User: A lone tyrosine stands among the charged and hydrophobic residues of a helical site on Sigma-70 region 2 from Cyanophyceae. How do mutations change a nanobody's fit there?

Target: MNTPVKQNVKLETLKLFQEYEKNPKTRLRNKILELNFGLVRREAHHWVHQCPESYEDLVQVGSLGLIRAIERFSIGKGHAFSSFAIPYIRGEIQHYLREKNIQFVFPDAG

Starting nanobody: QVQLQESGGGLVQPGGSLRLSCAASGTGSNIFFIGWYRQAPGKERELVASIIGDTIISYAESVEGRFTISRDNVKNTLYLQMNSLKPEDTAMYYCRDYVYDSWGQGTQVTVSS

A model of the two together, with the target as the first chain:
Amino acid sequence: MNTPVKQNVKLETLKLFQEYEKNPKTRLRNKILELNFGLVRREAHHWVHQCPESYEDLVQVGSLGLIRAIERFSIGKGHAFSSFAIPYIRGEIQHYLREKNIQFVFPDAG
Amino acid sequence: QVQLQESGGGLVQPGGSLRLSCAASGTGSNIFFIGWYRQAPGKERELVASIIGDTIISYAESVEGRFTISRDNVKNTLYLQMNSLKPEDTAMYYCRDYVYDSWGQGTQVTVSS
Repeated sequence: MNTPVKQNVKLETLKLFQEYEKNPKTRLRNKILELNFGLVRREAHHWVHQCPESYEDLVQVGSLGLIRAIERFSIGKGHAFSSFAIPYIRGEIQHYLREKNIQFVFPDAG
Repeated sequence: QVQLQESGGGLVQPGGSLRLSCAASGTGSNIFFIGWYRQAPGKERELVASIIGDTIISYAESVEGRFTISRDNVKNTLYLQMNSLKPEDTAMYYCRDYVYDSWGQGTQVTVSS
């Protein structure tokens, strides 16, 4: 019986970060991104029912947050990557929504 | 919601070339995060190449310099140009859209000799 996917993701993510800190190749960054992309989907699903923006746009914006989290994460701080990454993903989506609301609130009068 | 259909596989001699296509249809015509995986018999699927947006491209070390991923946003189609093929490239090749977490049915590539 295989280990649940969530447990494999956590362990594999740790191993990838150990390699990434030694040799920060784009391939390793993208593997971590691939493995953890469900975090972006989950955040986008939360917001898609609360705003007029498309799921695809929310995912694109959230993925920038995940990338930034990958590039800033340090293994030695004792936090799981998912807990570290969620604020980055959410922050990018929230920033995007504020910019859209600012643009929408100040329409061209004529 | 997105449906993916691969094509372009076949039998080729070592050193040959193939171009795989993955056509996307259904909800969301925009291919944002999509990639190619392969699975040889008795092995797990492995990432071959992926593209995020227009510019973030990644390759497995075993294919770097030989394979090129690209896409056509008008046709909603992902491509994999495979050059200098080796017997080790023999596998079922799948495309995957990460936005909807969808997989295609696969196309077989066989490099024989």

Expert: All structures and outcomes here are computed, with binding predicted by a model rather than measured. Numbering runs sequentially along each chain, not by an antibody scheme. Each round mutates the reference, the best nanobody so far.

User: What does Y59E/D101F do? Binder Tyr59 grazes target Arg27, and Asp101 rests against target Arg41.

Expert: Predicted affinity falls sharply. The model cannot place the variant reliably, so neither mutation can be singled out.

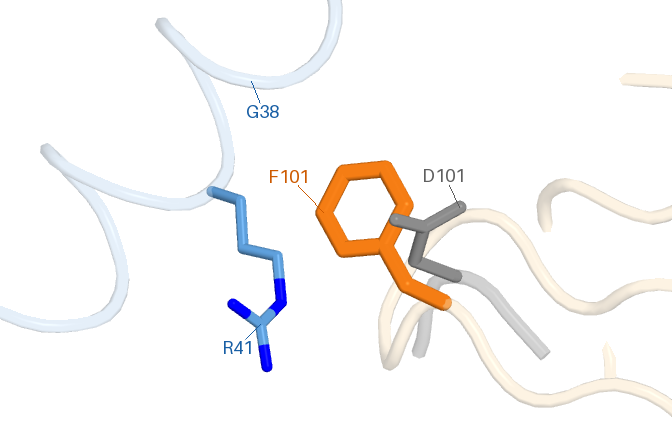
D101F near target Gly38 and Arg41, with the old side chain gray, the new one orange and target residues blue. Dashes in these pictures mark polar contacts in a single prediction; the text counts only contacts that most of the models share.

User: And Y100E/D101S? Besides Asp101, it replaces Tyr100, which lies against target Tyr55 and Glu56 and hydrogen-bonds to the latter.

Expert: This is expected to hurt badly. No dependable structure emerges, though trading a ring for an acid beside target Glu56 could cause repulsion.

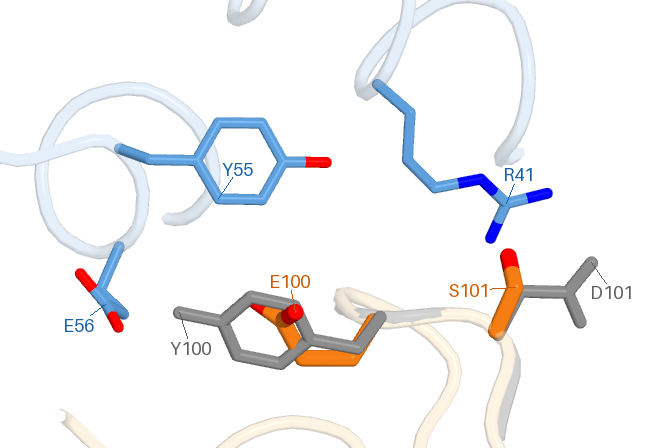
Y100E/D101S laid onto the earlier pose, with target Arg41, Tyr55 and Glu56.

User: What about V99T? In CDR3, Val99 touches target Tyr55 and Val59, with a backbone hydrogen bond to Tyr55.

Expert: It is predicted to boost binding and becomes the reference. Thr99 keeps those contacts and also reaches target Glu56. Threonine has valine's branched shape, and its hydroxyl may suit this partly polar spot.

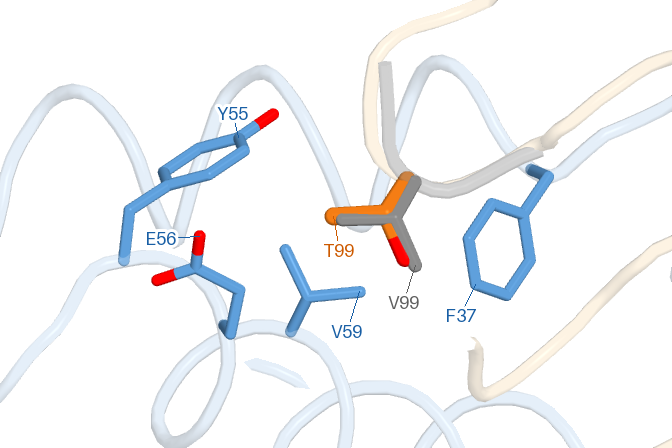
V99T with target Phe37, Tyr55, Glu56 and Val59.

User: F32Y/Y100S changes the ring beside target Tyr55, plus CDR1's Phe32, which meets target Gln60 and Ser63.

Expert: Predicted affinity decreases greatly. Tyr32 keeps only target Gln60, and Ser100 makes no lasting contact. Serine is probably too short, though either mutation could contribute.

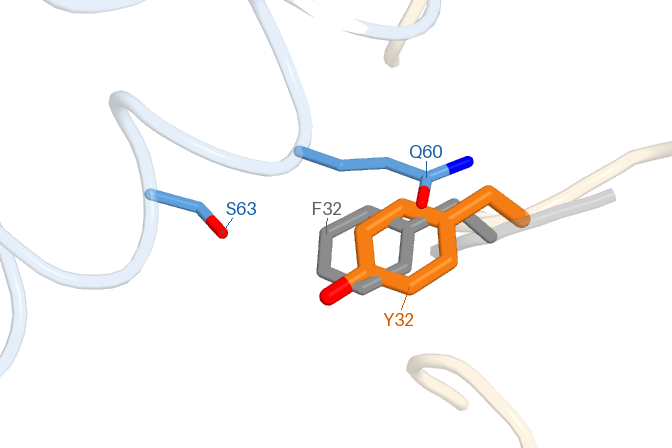
F32Y with target Gln60 and Ser63.

User: How does F32P/T99M fare? Phe32 still meets target Gln60 and Ser63, while Thr99 sits against target Tyr55, Glu56 and Val59.

Expert: It is predicted to destabilize the complex severely, leaving no trustworthy pose. Proline might distort CDR1, or methionine might crowd its neighbors.

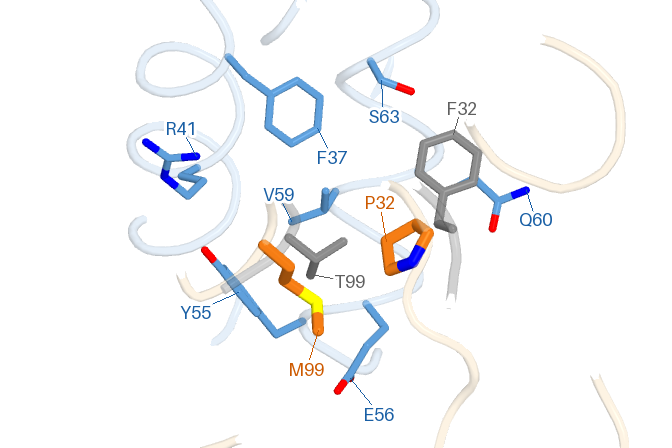
F32P/T99M with target Tyr55, Val59, Gln60, Ser63 and nearby residues.

User: Y100R alone puts a positive charge where the tyrosine touches target Tyr55 and Glu56.

Expert: Predicted affinity falls steeply. Arg100 forms a salt bridge with target Glu56 but loses Tyr55, and binder Phe32 leaves target Ser63. Charge pairing apparently cannot replace the ring's packing.

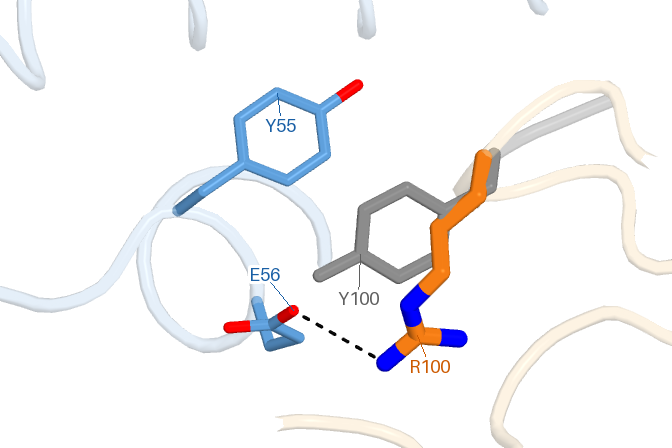
Y100R with target Tyr55 and Glu56.

User: And N30R/Y98M? The binder's Asn30 has no stable contact. Its Tyr98 lies against target Glu34 and Phe37, with a backbone hydrogen bond to target Arg41.

Expert: The pair is expected to help, and both enter the reference. Met98 preserves the same contacts, while binder Arg30 stays unengaged, so the contacts don't explain the gain.

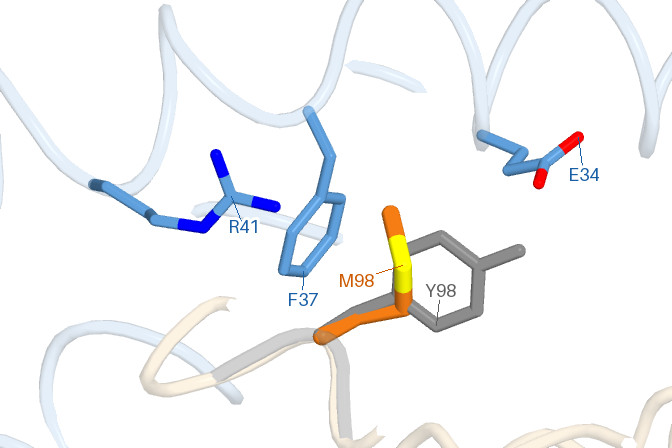
Y98M with target Glu34, Phe37 and Arg41.

User: What of S29K/Y100V? Ser29 brushes target Glu56, which Tyr100 contacts along with target Tyr55.

Expert: This is predicted to diminish binding greatly. Lys29 finds no steady partner, and Val100 touches only target Tyr55. Binder Ile52 gains packing, but Phe33, Met98 and Thr99 each lose some, suggesting a shifted interface.

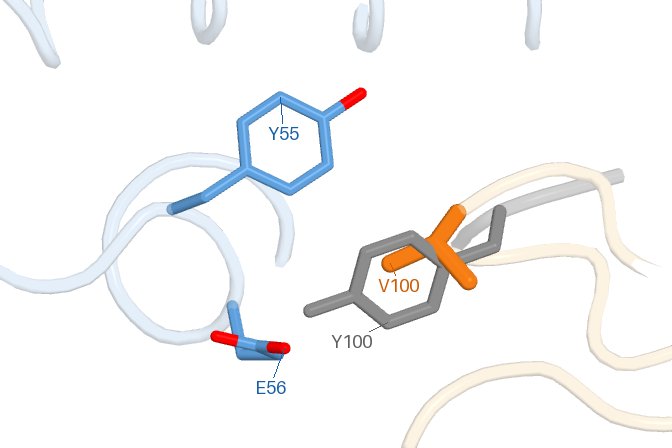
Y100V with target Tyr55 and Glu56.

User: In F33Y/I52L, binder Phe33 starts against target Leu33, Glu34 and Phe37, and CDR2's Ile52 only skims target Asn30 and Leu33.

Expert: Predicted affinity rises, making this the reference. Tyr33 keeps target Glu34 and Phe37, while Leu52 settles against target Leu33. Binder Phe32 gains target Val59 and binder Glu64 pairs with target Arg27, although Met98 loses its packing. Leucine may fit the hydrophobic patch better, but the credit cannot be divided.

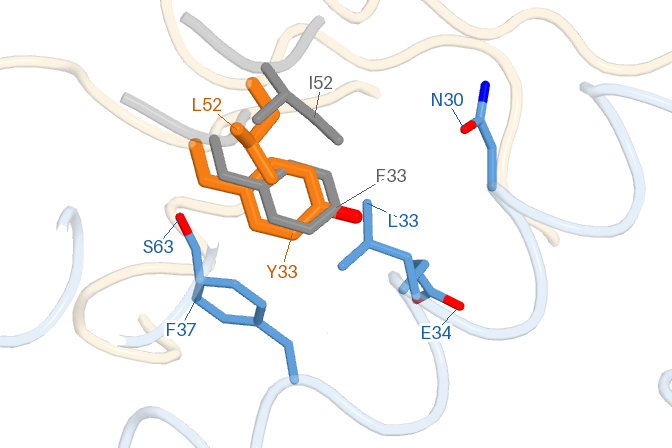
F33Y/I52L with target Asn30, Leu33, Glu34, Phe37 and Ser63.

User: Y33I/Y100L swaps the rings facing target Glu34 and Phe37, and target Tyr55 and Glu56, for aliphatic chains.

Expert: Predicted affinity decreases drastically, and the pose becomes uncertain. Hydrophobicity alone may not substitute for flat rings at one or both positions.

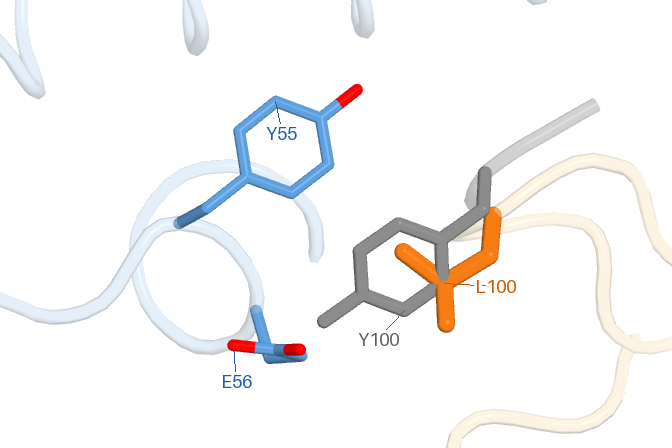
Y100L with target Tyr55 and Glu56.

User: What about F32I/T99R? Phe32 now spans target Val59, Gln60 and Ser63, and Thr99 contacts target Tyr55 and Val59.

Expert: It is expected to hurt greatly. The model settles on no clear arrangement, so the lost ring and arginine's bulk are both only possible causes.

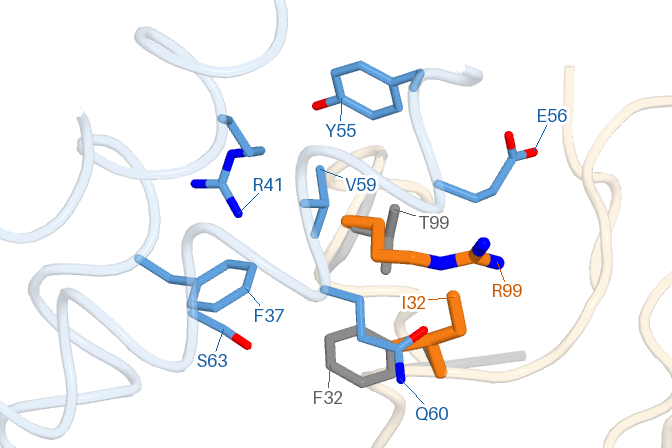
F32I/T99R with target Tyr55, Val59, Gln60, Ser63 and nearby residues.

User: G28H adds a side chain to a CDR1 glycine that has no consistent target contact.

Expert: Predicted affinity is essentially unchanged, so the reference stays. His28 touches and hydrogen-bonds to target Glu56, but a contact at the rim may barely repay the cost of displacing water.

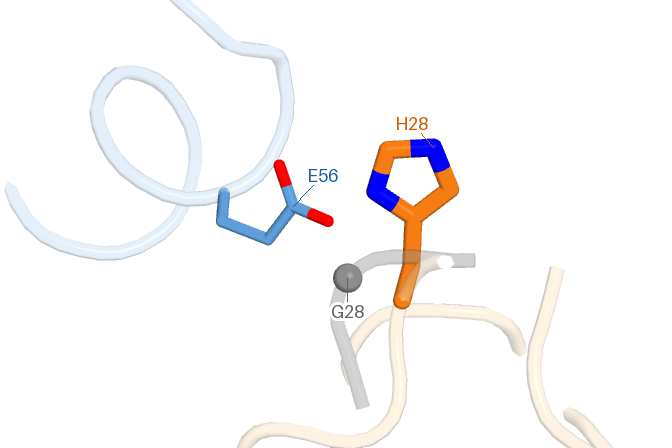
G28H with target Glu56.

User: And M98F/T99V? Met98 has just its backbone bond to target Arg41, while Thr99 lies against target Tyr55 and Val59.

Expert: Predicted binding holds level, and neither is kept. Phe98 adds packing with target Glu34 and Phe37, and Val99 matches threonine's contacts. Binder Phe32 loses target Val59 and binder Tyr37 loses packing with target Glu34, so gains and losses may cancel.

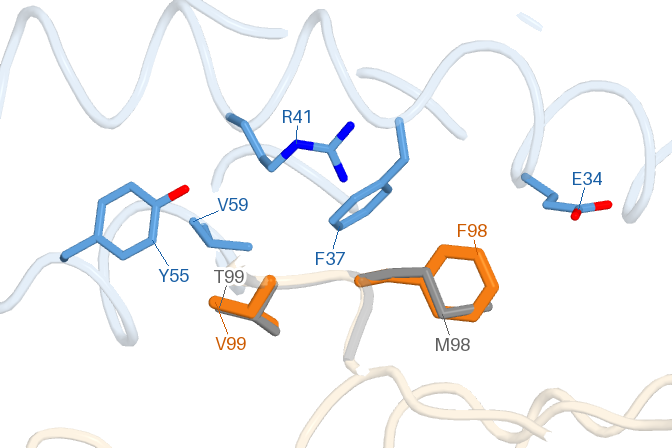
M98F/T99V with target Glu34, Phe37, Arg41, Tyr55 and Val59.

User: M98Y restores the original residue at that backbone link to target Arg41.

Expert: The complex is predicted to be about as stable, and Met98 stays. Tyr98 keeps the link, touches target Phe37 and hydrogen-bonds to target Glu34, while binder Tyr37 loses packing there. The backbone bond, shared by all three residues tried, may matter more than the side chain.

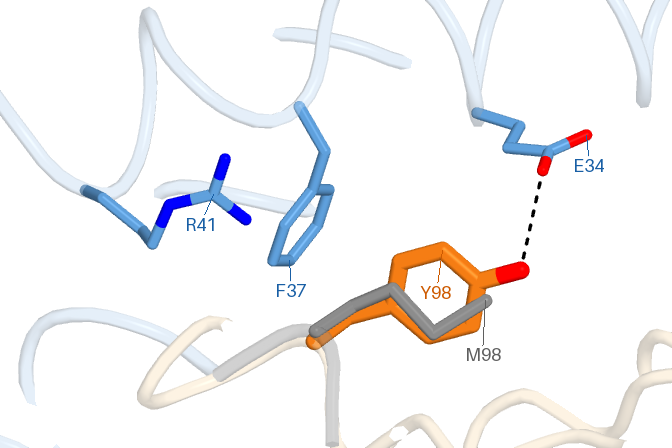
M98Y with target Glu34, Phe37 and Arg41.

User: What does D101N do? Asp101 now both touches target Arg41 and forms a salt bridge with it.

Expert: Little change in affinity is predicted, and Asp101 remains. Asn101 keeps the packing without the salt bridge, suggesting that the charge is dispensable.

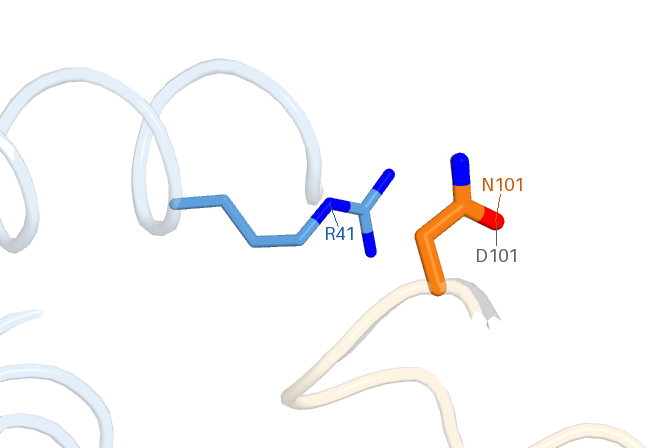
D101N with target Arg41.

User: Y59W/D101E lengthens that acid and enlarges binder Tyr59, whose backbone hydrogen-bonds to target Arg27.

Expert: Predicted affinity falls a long way. Glu101 keeps the salt bridge, and Trp59 keeps its bond while adding packing with target Arg27. Other contacts appear, but binder Tyr37 loses target Glu34 and binder Ser58 loses its hydrogen bond to target Asn30. The added bulk may push the nanobody out of register.

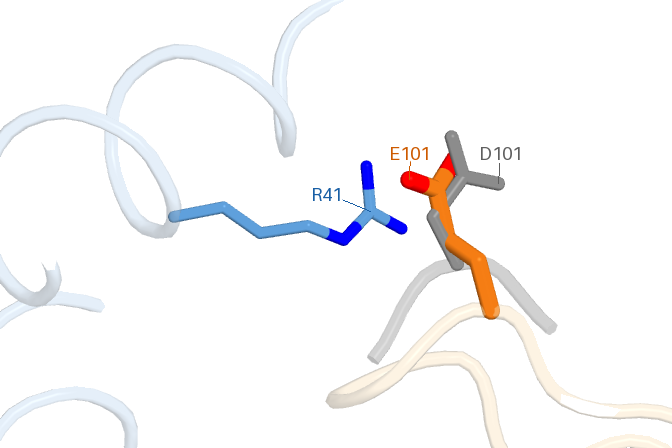
D101E with target Arg41.

User: And S58D/D101W? Ser58 touches and hydrogen-bonds to target Asn30, and Asp101 pairs with target Arg41.

Expert: This is predicted to destabilize the complex markedly. Asp58 and Trp101 still touch those partners, but the hydrogen bond and salt bridge vanish. Binder Arg96 also loses its salt bridge to target Glu34. Since asparagine is tolerated at 101, tryptophan's size or the change at 58 seems likelier to blame than the lost charge.

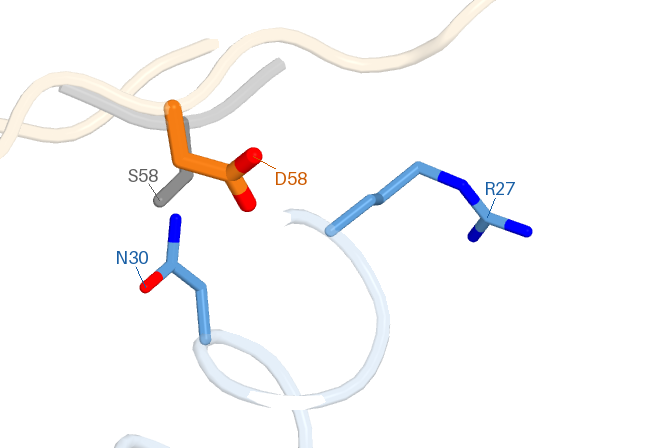
S58D with target Arg27 and Asn30.

User: Which design comes out best?

Expert: The one carrying N30R/F33Y/I52L/Y98M/V99T. It has a confidently modelled interface and is predicted to bind far better than the start.

Its sequence: QVQLQESGGGLVQPGGSLRLSCAASGTGSRIFYIGWYRQAPGKERELVASILGDTIISYAESVEGRFTISRDNVKNTLYLQMNSLKPEDTAMYYCRDMTYDSWGQGTQVTVSS

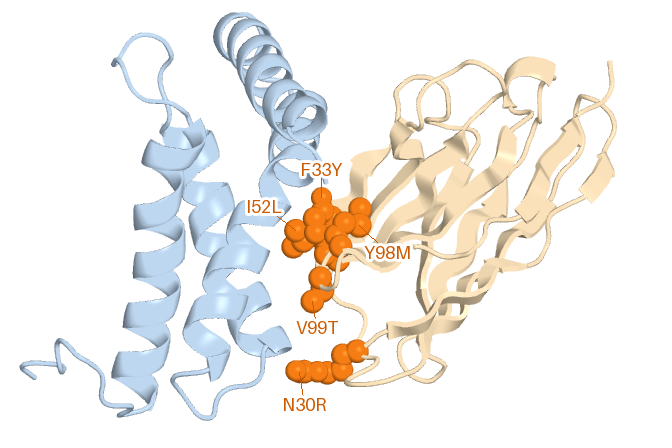
The final complex, with the target pale blue, the binder pale orange and side chains that differ from the start as orange spheres.

User: So what does this target want from a binder?

Expert: The predictions favor Tyr100 against target Tyr55 and Glu56, with a small branched residue, preferably threonine, at binder position 99. They favor binder rings at 32, over target Val59, Gln60 and Ser63, and at 33, over target Glu34 and Phe37, plus Leu52 against target Leu33. Target Arg41 takes a backbone bond from position 98, which accepts methionine or a ring, and a short polar side chain at 101.

The favored design also keeps polar links from binder Ser58 to target Asn30, binder Tyr37 and Arg96 to target Glu34, and binder Tyr59 and Glu64 to target Arg27.

Above all, the predictions argue against replacing Tyr100, even for a salt bridge. Long side chains at binder positions 99 and 101 and replacements at 32, 58 and 59 also look unfavorable, though that evidence comes only from paired mutations.